# Swapping side chains in a minibinder for acylphosphatase

Our target was acylphosphatase: MSDRTRAHVYVTGRVQGVFFRATTRDTAREEGADGWVKNLDDGRVEAVFEGPSAVVEAMVEFCHEGSPQARVEDVEVTEEDPEGIEGFEIRR

We started from this minibinder: DDDEKFKFNYEDMVSFSERLAKRLIKRVKNDPDYARRALRRLMRLIPDKKIRKLYAEQIIKVLKEKYPNAPPEDLNRLIEIVKEVYKEYQ

A model of the two together, with the target as the first chain:
């Protein structure tokens, strides 16, 4: 079944220092998404989600929700070809 | 994140509860276990049991007040799950 997709995401708002990365990692691992999440120097959060299309869509929807203390102002999403990432980790 | 402590803010709770309730309603038919997973993630993040109670109560309030047209069985199921997960973290 070739239902693997990849989304590359940039999240703008009050999204650093509010457990956004930790919540993203925990959500991704529980939902079955592979990829990574990291803080950018400009204050945004960048993430990649790879997996079944329904799982990737769920993770993009999660990015609009964010963590309890987050204020998500914008979510930019770009589709990419899957790269075969395994597991989900916070990157530096 | 560098901030390892949960900081309660009333407006954050109201806003998040609205966002989470919307997601719970959207997913209840196609992913019935989603609510349990999402609520457990929330409760694990909140160390103070009084604050966990406030979030549980606010989520239930939003479900009842903002989704009056949702199927009653979906609303009742979601409200029951909120109560069950909250009790797990007492």
């Amino acid at each position: 079944m070739s239902d693997r997709t990849r989304a590359h995401v940039y999240v703008t708002g009050r999204v650093q220092g509010v457990f956004f990365r930790a919540t993203t990692r925990d959500t991704a691992r529980e939902e079955g998404a592979d990829g990574w999440v990291k803080n950018l120097d400009d204050g945004r959060v960048e993430a990649v989600f790879e997996g079944p299309s329904a799982v990737v869509e769920a993770m993009v929807e999660f990015c609009h929700e964010g963590s309890p203390q987050a204020r998500v102002e914008d979510v930019e999403v770009t589709e990419e070809d899957p790269e075969g990432i395994e597991g989900f980790e916070i990157r530096r | 994140d560098d901030d390892e402590k949960f900081k309660f803010n009333y407006e954050d709770m109201v806003s998040f509860s609205e966002r989470l309730a919307k997601r719970l309603i959207k997913r209840v038919k196609n992913d019935p276990d989603y609510a349990r997973r999402a609520l457990r993630r929330l409760m694990r993040l909140i160390p103070d049991k009084k604050i966990r109670k406030l979030y549980a109560e606010q989520i239930i309030k939003v479900l009842k007040e903002k989704y009056p047209n949702a199927p009653p069985e979906d609303l009742n199921r979601l409200i029951e799950i909120v109560k069950e997960v909250y009790k797990e973290y007492q």

Every structure and binding effect here was predicted by computer, not measured.

## 1. K5D and F16Y

If K5D and F16Y were engineered into this binder, the prediction went, the target would find it an essentially unchanged partner. Loop position 5 only grazed the target's Phe19 either way. In helix 1, Tyr16 kept phenylalanine's packing against the target's Glu65, Ser67 and Pro68 and added a hydrogen bond to Glu65. The starting design stayed our baseline.

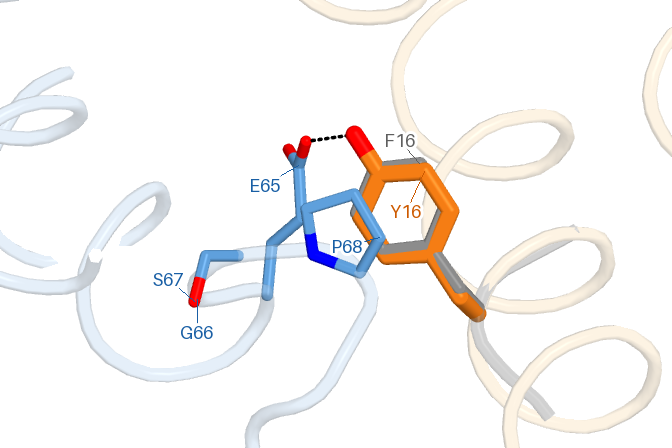
F16Y beside the target's Glu65, Ser67 and Pro68, with the old side chain gray, the new one orange and target residues blue. Here and below, any dashes link polar atoms that lie close in one sampled model; only those that persist from model to model count as bonds in the text.

## 2. R23N and R77K

Honestly, the R23N/R77K mutant looked like an improvement in predicted binding. In helix 1, Asn23 still packed against the target's Glu61 and hydrogen-bonded to its backbone, but traded arginine's salt bridge there for a hydrogen bond to Glu65. Position 77, in helix 4, never held a steady contact. This trial alone could not divide the credit, and both swaps entered the baseline.

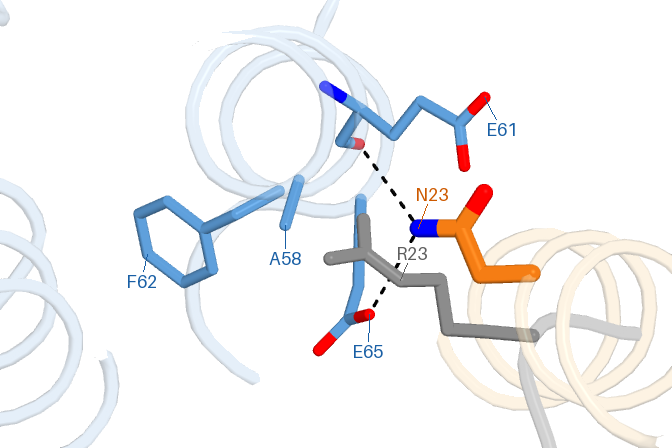
R23N with the target's Glu61, Phe62 and Glu65.

## 3. L45Y

All told, the L45Y variant was predicted to bind more weakly. Leu45, in helix 2, had rested on the target's Phe19 and Pro68. Tyrosine kept Phe19 and reached Ala22, Thr23 and Asp26, even making hydrogen bonds, but left Pro68. Perhaps the longer, polar-tipped ring suited this nonpolar patch poorly. We kept leucine.

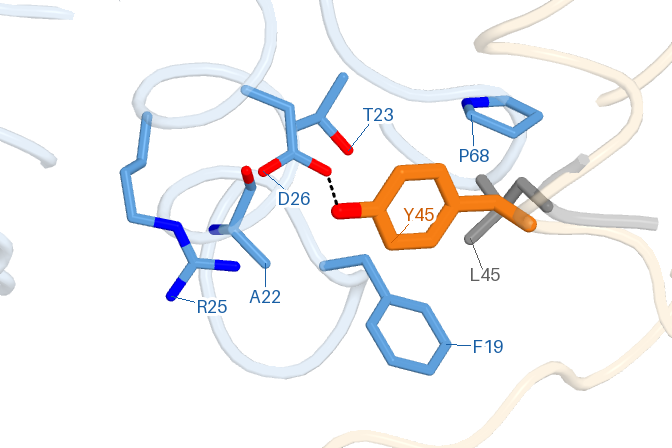
L45Y with the target's Phe19, Ala22, Thr23, Asp26 and Pro68.

## 4. K5L and L45I

K5L with L45I appeared to impair computed binding. Loop residue Leu5, like lysine, just brushed the target's Phe19 and Gln69. Ile45 held on to Pro68 but exchanged Phe19 for Thr23. Branching nearer the backbone may have spoiled the fit, though either swap could have been responsible. Neither was retained.

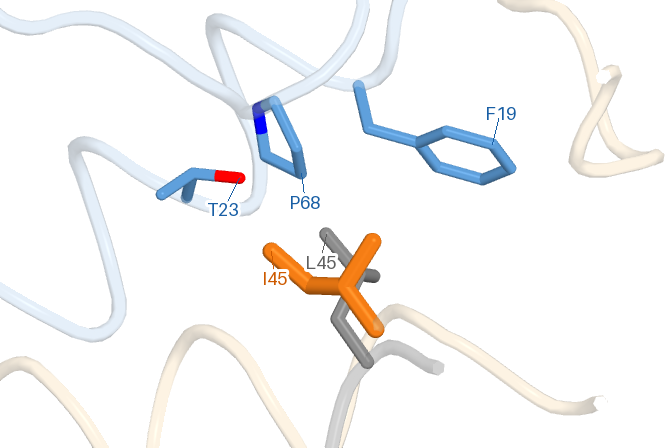
L45I with the target's Phe19, Thr23 and Pro68.

## 5. R19M and L45F

With R19M and L45F built in, the target was expected to find a far looser partner. The binder's Arg19, in helix 1, had hydrogen-bonded to the backbone of the target's Glu65 and Ala70. Methionine cannot donate such bonds and kept only the packing on Glu65. Phe45 touched Thr23 and Pro68 but lost the target's Phe19. The missing bonds were a plausible culprit, but we could not separate the swaps, and the baseline stood.

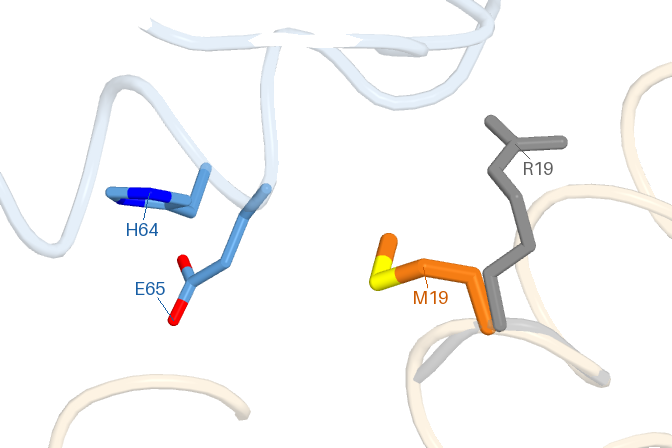
R19M near the target's His64 and Glu65, with the old binder laid onto the new pose.

## 6. E4F

Frankly, the E4F mutant looked like a step backward in the modelling. Glu4, in the binder's opening loop, had hardly met the target's Phe19, whereas phenylalanine packed against it. Meanwhile, the binder's Glu11 lost a backbone hydrogen bond to the target's Arg71, and its Tyr34 came off Glu31. The local gain may have cost contacts elsewhere, and Glu4 stayed.

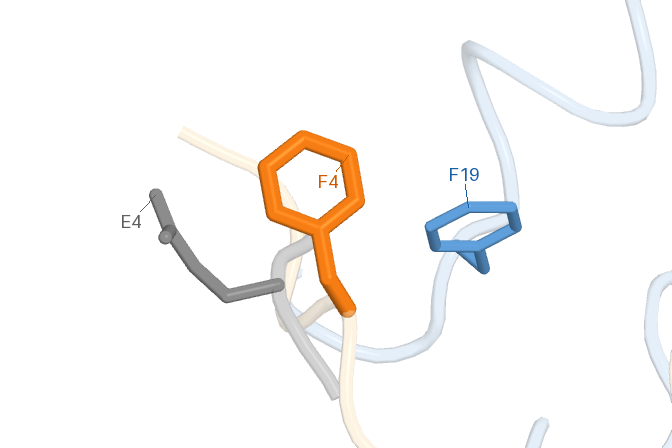
E4F beside the target's Phe19.

## 7. D3E

On balance, the D3E variant was predicted to bind about as before. In the same loop, Asp3 had skimmed the target's Phe19, and the longer glutamate had no lasting contact. Elsewhere, the binder's Glu11 gained a salt bridge to Arg71 while its Leu45 slipped off Phe19. The baseline did not change.

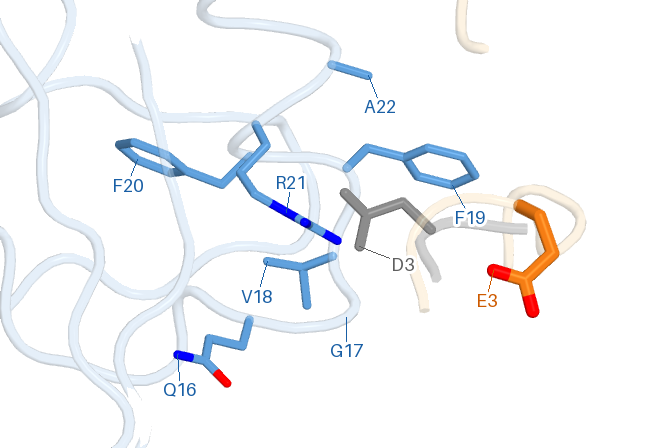
D3E near the target's stretch from Gln16 to Ala22.

## 8. E4Q

E4Q appeared to weaken modelled binding. Where glutamate had only grazed the target's Phe19, glutamine packed on Gly17 and formed a backbone-to-backbone hydrogen bond with it. But the binder's Glu11, Tyr34 and Leu45 each lost a contact. Both replacements here removed a negative charge, which may have mattered, so we kept Glu4.

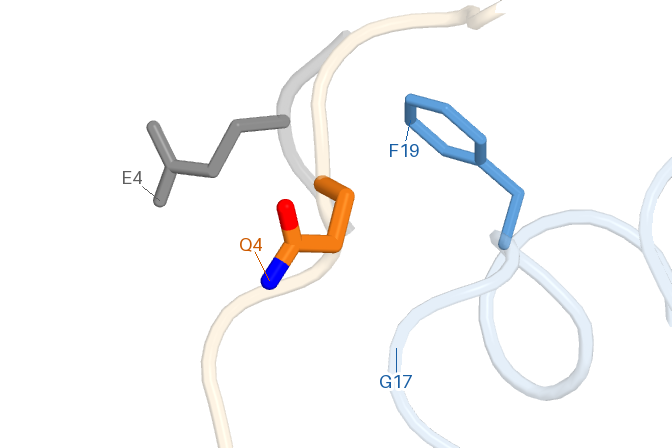
E4Q with the target's Gly17 and Phe19.

## 9. R44Q

Put R44Q into this binder, and the prediction was a looser partner for the target. Arg44, in helix 2, had formed a salt bridge with the target's Glu30. The shorter, neutral glutamine found no stable contact, and the binder's Arg41 also stopped packing on Glu30. This acidic stretch seemed to favor positive charge, and arginine remained.

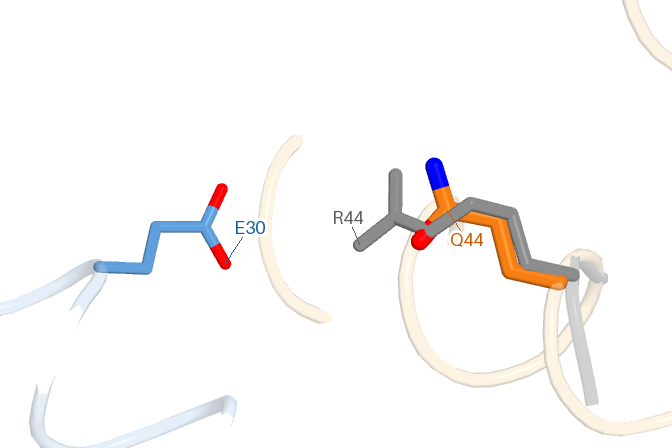
R44Q and the target's Glu30.

## 10. D3L

The D3L mutant looked like a setback for predicted binding. Leucine, like aspartate, scarcely reached the target's Phe19, while the binder's Glu11 and Tyr34 lost their contacts with Arg71 and Glu31. Glutamate had been tolerated here, so charge might have mattered, but the local contacts did not explain the result. We left Asp3 in place.

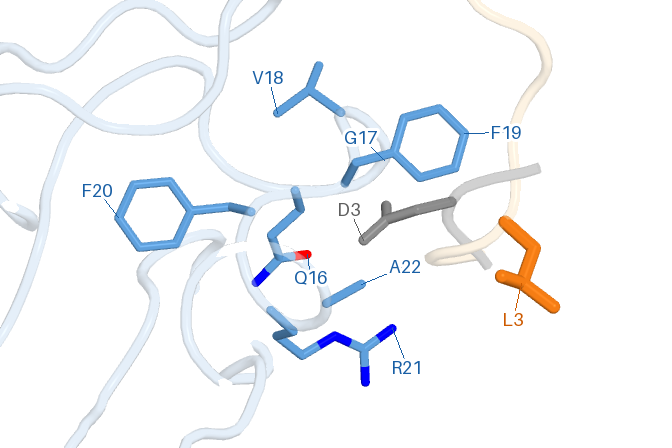
D3L near the target's stretch from Gln16 to Ala22.

## 11. N23R

All told, the N23R variant was computed to bind more weakly. Arginine kept the backbone hydrogen bond to the target's Glu61, added packing on Phe62 and Glu65, and turned the hydrogen bond with Glu65 into a salt bridge. However, the binder's Ser15 lost Arg71. Because Lys77 was still present, this reversal showed that asparagine itself helped, perhaps by fitting more compactly. Asn23 stayed.

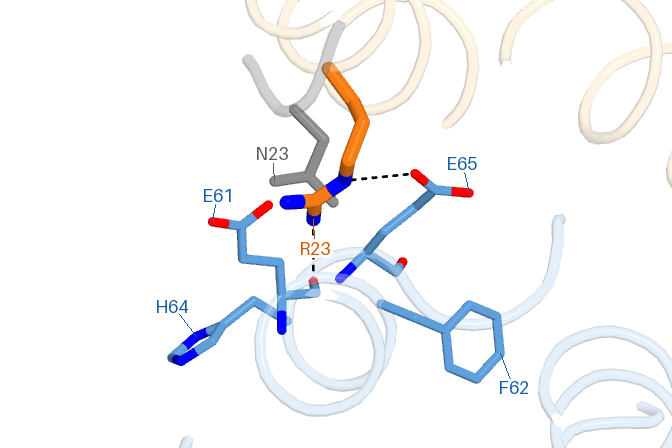
N23R with the target's Glu61, Phe62 and Glu65.

## 12. L42Q

L42Q appeared to improve predicted binding. Leu42, in helix 2, had simply packed on the target's Pro68. Glutamine kept that contact and added hydrogen bonds to Glu65 and the backbone of Gly66. Its amide probably satisfied polar groups that leucine could not. Although the binder's Phe6 and Phe16 each gave up a packing contact, this became the baseline.

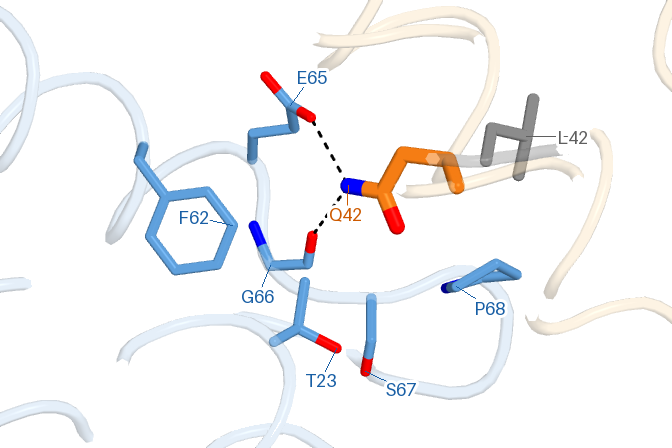
L42Q with the target's Glu65, Gly66 and Pro68.

## 13. I46L

If I46L were added, the target was expected to find the binder a tighter partner. Both side chains, in the loop after helix 2, packed on the target's Pro68. Elsewhere, the binder's Tyr34 gained Ala58, its Asp31 moved away from the like-charged Glu31, and its Gln42 stopped packing on Pro68. Leucine may have let the binder settle differently, though its own contact gave no explanation. We carried it forward.

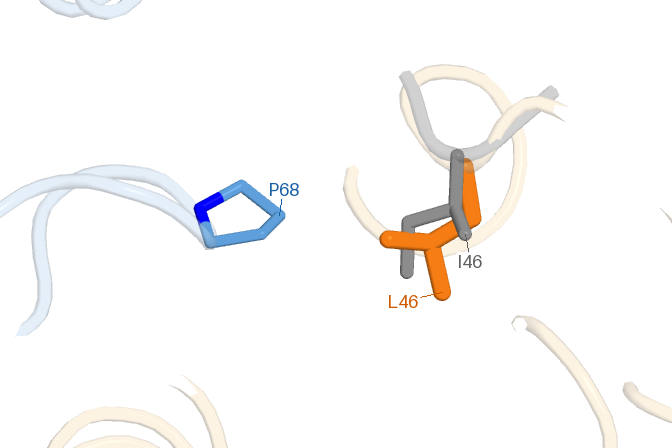
I46L against the target's Pro68.

## 14. K7E and L45Y

Honestly, the K7E/L45Y mutant looked like a long step backward in computed binding. Loop position 7 kept its backbone hydrogen bond to the target's Gln69 despite the charge reversal. Tyr45 hydrogen-bonded to Asp26 and touched Phe19 and Ala22, but abandoned Thr23 and Pro68. That echoed tyrosine's earlier behavior, although Glu7 could have contributed. Both swaps were dropped.

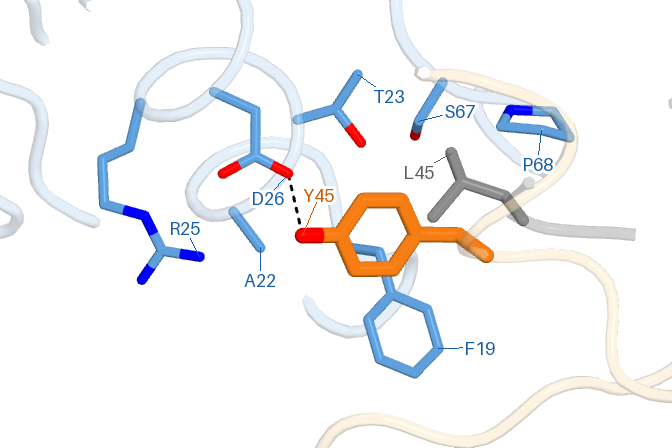
L45Y with the target's Phe19, Ala22, Thr23, Asp26 and Pro68.

## 15. N23G

Overall, the N23G variant was predicted to bind more weakly. Glycine lost asparagine's hydrogen bonds to the target's Glu61 and Glu65 and hardly reached either. The binder's Arg27 and Gln42 also lost polar links to those glutamates, and glycine tends to destabilize helices. Small size alone seemed insufficient, so we kept Asn23.

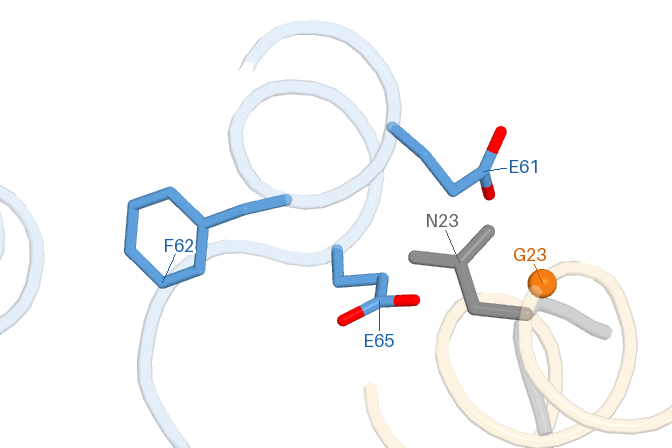
N23G with the target's Glu61, Phe62 and Glu65.

## 16. K5T and L45Y

K5T with L45Y appeared to impair modelled binding severely. Loop residue Thr5, like lysine, only skimmed the target's Gln69. Tyr45 again gained Ala22 and a hydrogen bond to Asp26 while losing Pro68. That recurring trade made tyrosine the likelier cause, though Thr5 was never tested alone. The baseline held.

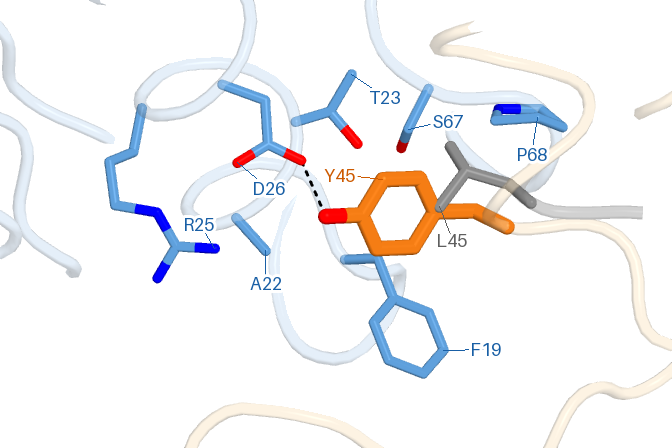
L45Y among the target's Phe19, Ala22, Thr23, Asp26 and Pro68.

## What this target wants

The best design came from trial 13 and carried R23N, L42Q, I46L and R77K: DDDEKFKFNYEDMVSFSERLAKNLIKRVKNDPDYARRALRRQMRLLPDKKIRKLYAEQIIKVLKEKYPNAPPEDLNKLIEIVKEVYKEYQ

It was predicted to bind far better than the start, with a confidently modelled interface.

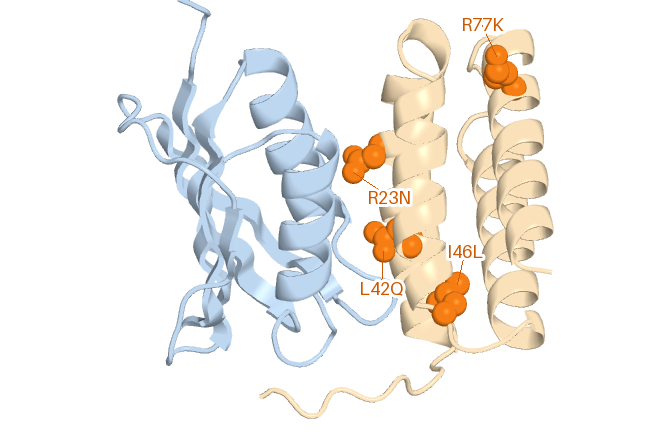
The final complex, with the target pale blue, the binder pale orange and the changed side chains as orange spheres.

So what did the predictions favor? Around the target's Pro68, they favored nonpolar packing from the binder's Phe16, Leu45, Leu46 and Tyr55, with leucine preferred at both 45 and 46. Around the target's Glu65, they favored hydrogen-bond donors: neutral amides at binder positions 23 and 42, and probably Arg19 reaching the target's backbone.

Positive charge seemed to suit the remaining acidic surface, where the binder's Arg27 met Glu61, and its Arg37 and Arg41 met Glu30 and Glu31. Arg44 was also preferred over glutamine, though its salt bridge was absent from the final model. Conversely, the binder's Asp12 paired with the target's Arg14 and Arg71.

The predictions discouraged tyrosine at binder position 45, arginine or glycine at 23, and removing the acids at 3 and 4. Extra contacts at a swapped residue were no guarantee of better predicted binding.